The target was a DUF5067 domain-containing protein with this sequence: MNVKLLGSTLLISSLLLAACNSEETQKENKTEIAAKKVEKDQTKKEDVKTGLKEKTAVLDDINVKVLETEFIPKGTYEGQDKDQLGIIYEVKNKSDKEIDAISGWLAVFEATQDTKDTVNKLNVGGLPNLEKYTPFLDTQLDTIKKDGTLKNGIAYDLEDTTTPVILKATKGVNGEKLGEIKVNIEK

The starting design was a 68-residue minibinder: SKEKEKRRLKALKKFIKAVEKIVKDLIESLEDLKNDEGGTIESALKVIDYHYNLLKVATNIFIYKIKQ

Predicted complex (target, then binder):
């Protein structure tokens, strides 16, 4: 029971601070687990379903799904001075905690480019000033209701335009690794 | 225009609320690390980095809306 230890407002950061010890606090799942839940009288943290499946990071409290990725060459919109990878994703809140799409994404995914000599963590860039992304400006920080899903966008400033971007998924900010999504830059 | 100014004021109000929430959560997380047995320098840096990126996104949204 270390929920209070982790925090108060952002579910993801709270979960992350206690990620090492809080896998068994959530019991909201009653469906999917039929085939794998053979053992569950111990309540051993129910993350039979946690992991990275296709392009969805499944955590106890949220799902974060990558819907679309897009290379945006610098100069595509006014004021864009770096090449970017644009990402459209959605966050599903499976809990009673206050979660927004940006906090959900940032708690789960980080982006890198593994060049010949270095692994570079990419910087979060400005949201692209394109019709595909601008509608998300109004709702990025809104609380998602329990069982609600919200679509959102984010962009990363690229180190180069040939190295694939690796989206690394974790079970919260300080959580264990869930896997990676490799995104090739399609010019 | 009146409509543009009203939109900018709404954006400012949302931004202030977002910053207040992010800073409150950061302070609480840092206090937990200070009082907690499991805190490490690495975990503290990741918590700080997470909140820094949240602030960066909130700021970018606000600037974007002001410039429209």
């Amino acid at each position: 029971m270390n929920v209070k230890l982790l925090g108060s407002t952002l579910l993801i950061s709270s979960l992350l601070l206690a990620a090492c010890n809080s896998e068994e606090t959530q019991k909201e799942n009653k469906t999917e687990i039929a085939a794998k839940k053979v053992e569950k009288d111990q309540t051993k943290k129910e993350d039979v379903k946690t992991g990275l499946k296709e392009k969805t990071a499944v955590l106890d409290d949220i799902n974060v799904k990558v819907l679309e990725t897009e290379f945006i060459p610098k100069g595509t919109y006014e004021g864009q001075d770096k090449d970017q990878l644009g990402i459209i994703y959605e966050v599903k809140n499976k809990s009673d905690k206050e979660i927004d799409a940006i906090s959900g994404w940032l708690a789960v995914f980080e982006a890198t480019q593994d060049t010949k000599d270095t692994v570079n963590k990419l910087n979060v860039g400005g949201l692209p000033n394109l019709e595909k992304y601008t509608p998300f400006l109004d709702t990025q920080l809104d609380t998602i209701k329990k069982d609600g899903t919200l679509k959102n966008g984010i962009a990363y400033d690229l180190e180069d335009t040939t190295t694939p971007v690796i989206l690394k998924a974790t079970k919260g900010v300080n959580g264990e690794k869930l896997g990676e999504i490799k995104v090739n830059i399609e010019k | 225009s009146k409509e543009k100014e009203k939109r900018r004021l709404k954006a400012l109000k949302k931004f202030i609320k977002a910053v207040e929430k992010i800073v409150k959560d950061l302070i609480e997380s840092l206090e937990d690390l200070k009082n907690d047995e499991g805190g490490t320098i690495e975990s503290a840096l990741k918590v700080i980095d997470y909140h820094y990126n949240l602030l960066k996104v909130a700021t970018n949204i606000f600037i974007y809306k002001i410039k429209q």

The site on the target ran from K121 and V173–N174, across the helical residues I102, S103, L106 and A107 and the loop around V124, to T134, L137 and D138. The binder laid its second helix along this surface, while its first helix reached D138 and the target's N-terminal segment. All structures were predicted, and every verdict on binding was computed from them rather than measured. Each mutant was built on, and compared with, the best design so far, called the template. Mutated positions always belong to the binder.

The first mutant was Y50W+I61A, both in the second helix. Y50 had rested against target S103, L106, A107 and V173 and hydrogen-bonded to the S103 backbone, while I61 had leaned on target L137 and Q140. The pair was predicted to be harmful. W50 kept the tyrosine's contacts, but A61 hardly reached its partners. The shortened side chain at 61 was the likelier culprit, though neither mutation was tested alone.

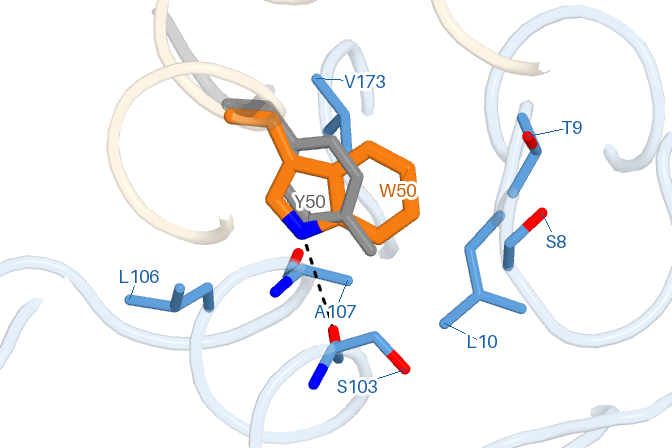
Y50W near target S103, L106, A107 and V173, with the old side chain in gray, the new one in orange and target residues in blue. Each close-up shows one of several predicted models, with close polar atoms joined by dashes; a bond that most other predictions lack is treated as absent in the text.

L54P+N60D altered the same helix, where L54 had nestled against target I102, S103 and L106 and N60 had grazed target G125 and G126. The prediction marked this mutant as harmful. P54 retained only L106, D60 made no lasting contact, and binder Y64 lost target T134. Proline lacks the backbone NH that a helix needs, so it may have distorted the helix as well as removing hydrophobic contact.

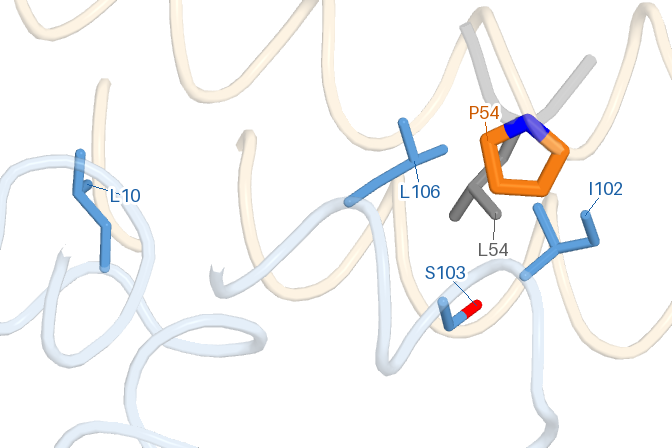
L54P beside target I102, S103 and L106.

K21M+N53H changed a residue in each helix: K21 had touched target L10, and N53 target L106. Together they were predicted to be harmful. M21 moved to target L6 and H53 added V124, but the binder shifted, separating its L54 from target I102 and its K65 from L137. Those losses may have outweighed the gains.

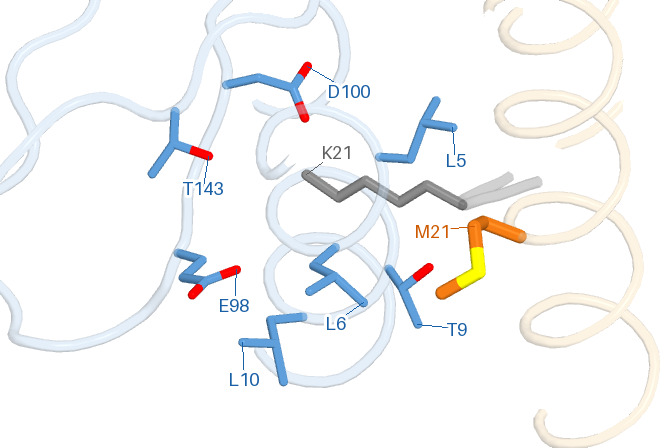
K21M with target L6, L10, E98 and D100 among the residues drawn.

In D25N+V57F, first-helix D25 had lain against target L10 and second-helix V57 against target I102. A harmful effect was predicted. N25 only brushed target L15, whereas F57 spread across I102, V124, Q140 and I154. Broader contact did not mean a better design, perhaps because the ring was too bulky to let the helix settle.

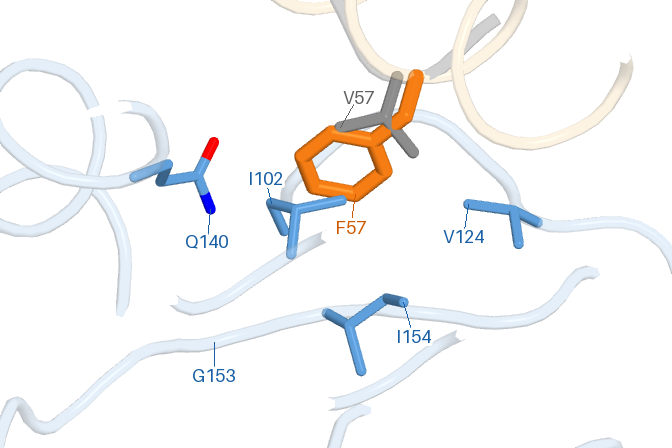
V57F among target I102, V124, Q140 and I154.

D32V+L33I lay in the first helix, where D32 had touched target L5 and L33 had no steady partner. This combination was predicted to be harmless, with no real gain. Neither new residue engaged the target, suggesting that the L5 contact contributed little.

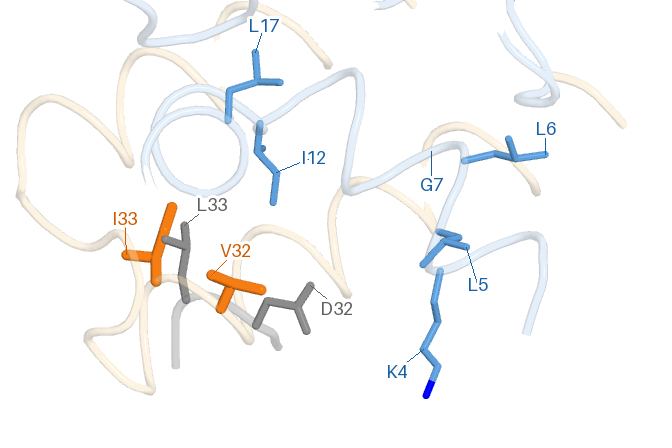
D32V+L33I near target K4, L5, L6 and G7.

D49N removed a second-helix charge that had formed a salt bridge with target K121. It, too, came out as harmless in the prediction. N49 had no stable contact, so the bridge seemed dispensable, as solvent-exposed ion pairs often are.

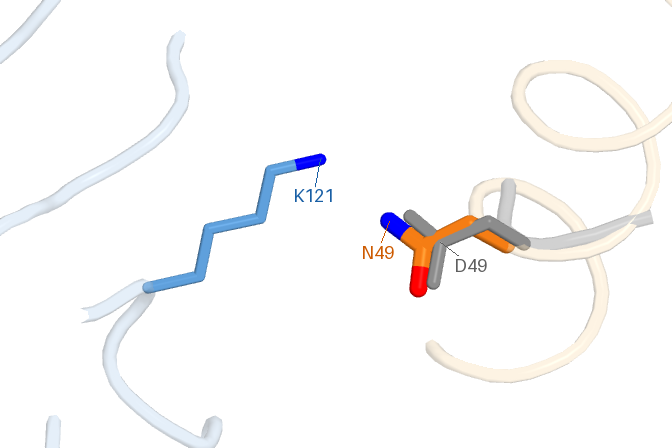
D49N opposite target K121.

N53F+Y64E replaced the asparagine beside target L106 and a tyrosine that had hydrogen-bonded to target N129 and lain against N129, T134 and L137. The mutant was predicted to be harmful. F53 reached L106, K121 and V124, but E64 held only L137. Losing the tyrosine's ring and hydroxyl was a plausible cause, although both mutants with a ring at 53 had now fared poorly.

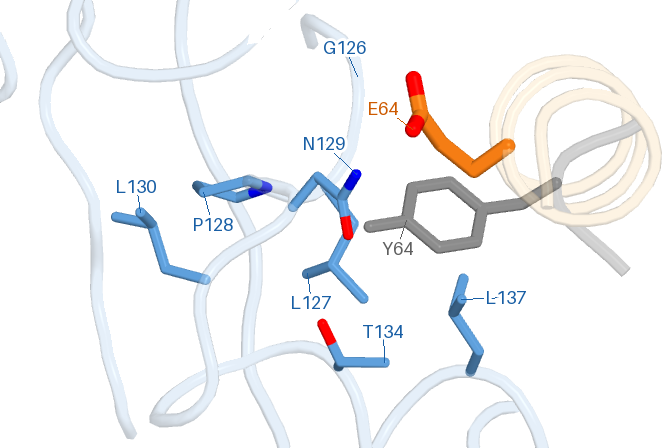
Y64E near target N129, T134 and L137.

I61R changed only the isoleucine that had leaned on target L137 and Q140. This mutation was predicted to be helpful, and the mutant became the template. R61 lay along L137 and L141 and hydrogen-bonded to the L137 backbone. Arginine probably suited the spot because its long aliphatic stem could cover leucines while its tip reached a carbonyl, neither of which alanine could offer. Binder K14 lost its hydrogen bond to the target D138 backbone, evidently an affordable loss.

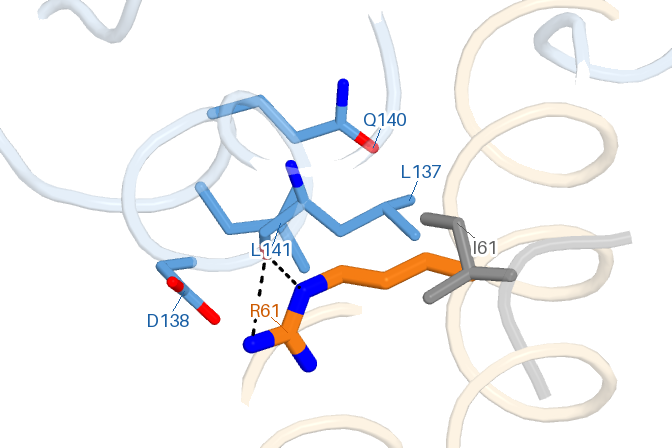
I61R with target L137, D138, Q140 and L141.

On this template came G39A+N60Y. G39, in the loop between the helices, had no steady partner, and N60 had only skimmed target G125 and G126. The prediction found the pair helpful, and both mutations were carried forward. A39 just reached target L5, while Y60 settled onto the two glycines. Glycines leave the backbone exposed to a flat ring, which could explain why tyrosine made contact where aspartate had not, though A39 may have shared the credit.

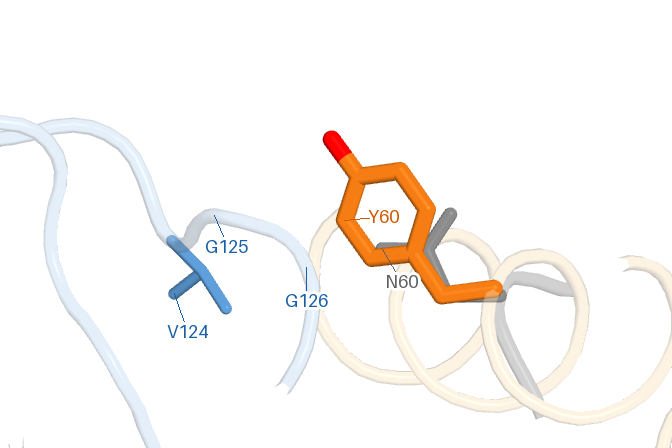
N60Y against target V124, G125 and G126.

G38F+K65P combined a loop glycine that had no regular contact with a second-helix lysine that had touched target L137 and formed a salt bridge with D138. It was predicted to be severely harmful. F38 scarcely met target L11, and P65 lost both partners. Binder R61 also let go of target L141, and Y64 of N129. Proline probably disrupted this end of the helix, although replacing the flexible glycine could also have strained the loop.

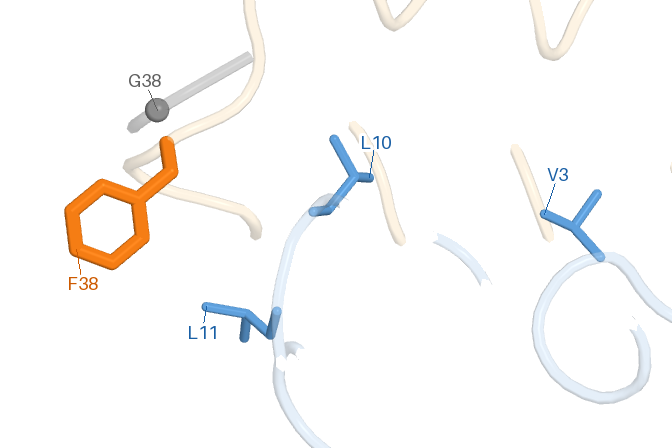
G38F near target V3, L10 and L11.

In S43D+K56L, S43 had hydrogen-bonded through its backbone to target N174, and K56 had touched target V124 and bonded to its backbone. The net effect was predicted to be harmless, and the template stayed. D43 kept the N174 bond, while L56 moved to target N123. Binder N53 took over bonding to V124 and R61 gained a bond to Q140, but L54 lost I102 and S103, and K14 its salt bridge to target D142. Gains and losses apparently cancelled.

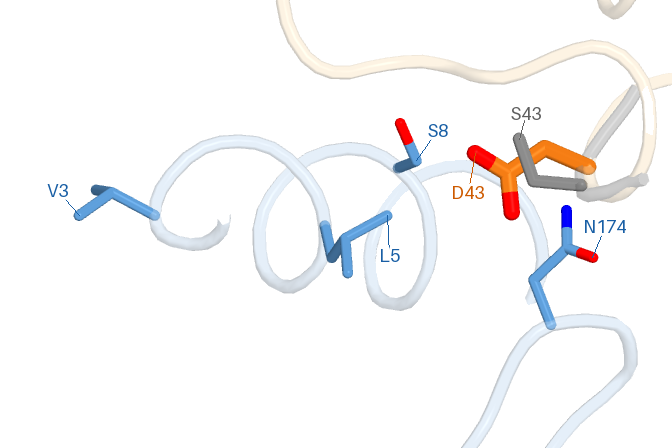
S43D with target N174, L5 and S8.

R8K altered a first-helix residue with no steady hold on the target. The swap was predicted to be harmless. K8 made no contact either, and it preserved the charge.

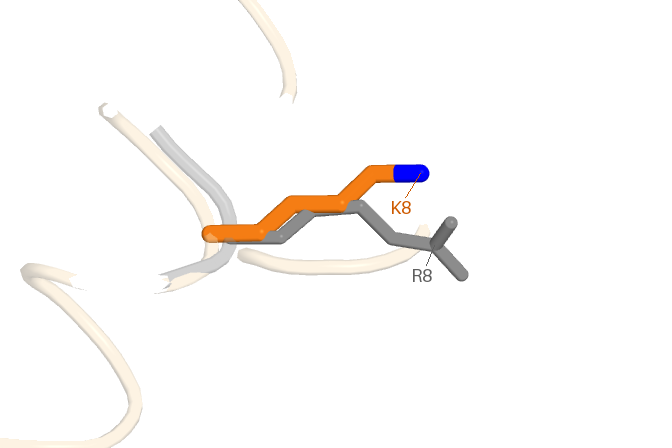
R8K, with no target residue close enough to be drawn.

E20K reversed the charge of another first-helix residue without a target partner. Here the prediction was again harmless. K20 also stayed clear, which probably explained the indifference.

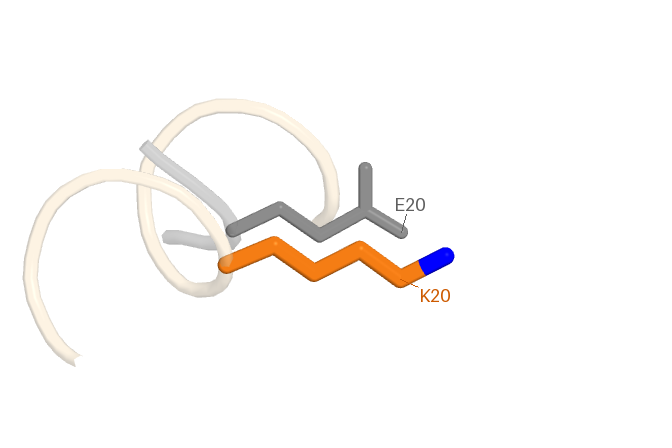
E20K, with no target residue near enough to appear.

D49A cut back the aspartate that had paired with target K121 while sitting close to the like-charged target E110. Its removal was predicted to be harmless. A49 engaged neither, echoing D49N. Relief from repulsion may have offset the lost attraction.

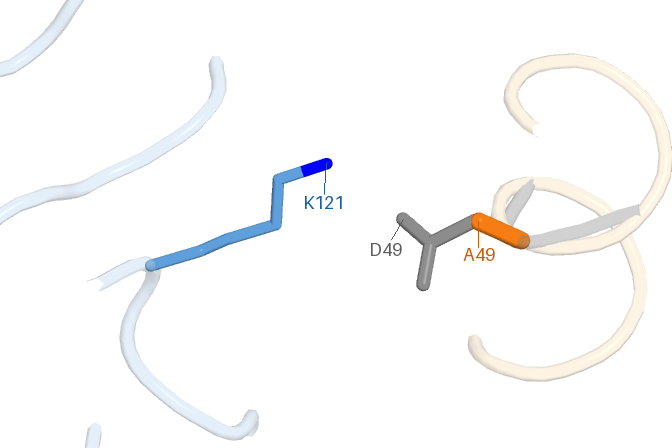
D49A across from target K121.

S29N+H51I changed one residue in each helix, neither with a steady target contact. The pair was predicted to be helpful and became the template. N29 lightly touched target M1 and V173, I51 still had no partner, and binder A18 came against target L141. These contacts did not clearly explain the gain, which may have come from a change in how the helices sat together.

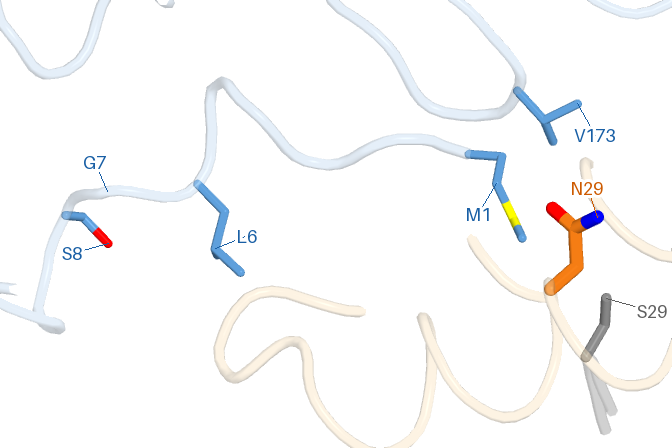
S29N near target M1, S8 and V173.

The best design thus carried S29N+G39A+H51I+N60Y+I61R. It had a confidently modelled interface and was predicted to bind far better than the start: SKEKEKRRLKALKKFIKAVEKIVKDLIENLEDLKNDEGATIESALKVIDYIYNLLKVATYRFIYKIKQ

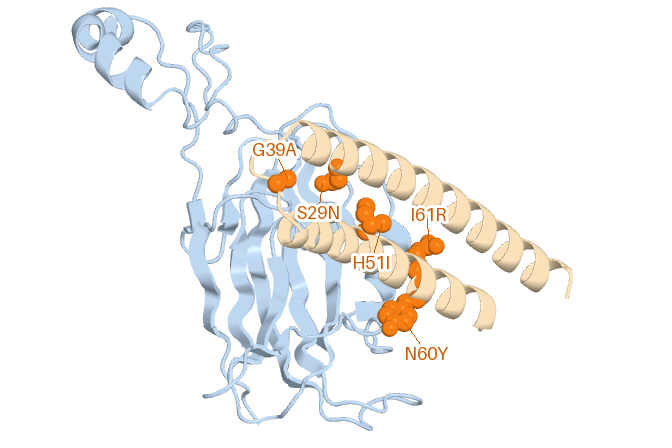
The final complex, with the target in pale blue, the binder in pale orange and the side chains that differ from the start as orange spheres.

Overall, the predictions favored an unbroken second helix, with Y50, L54 and V57 covering the largely hydrophobic patch of target I102, L106, A107 and V173. Further along, they favored a flat ring at 60 over target G125 and G126, arginine at 61 against L137 and L141, tyrosine at 64 bonding to N129, and lysine at 65 opposite D138. Only the arginine's benefit was shown in isolation. Binder positions 8, 20 and 49 tolerated the changes tried. The things to avoid, all inferred from paired mutations, were proline at 54 or 65, a very small residue at 61, acidic residues at 60 or 64, and bulky rings at 53 or 57.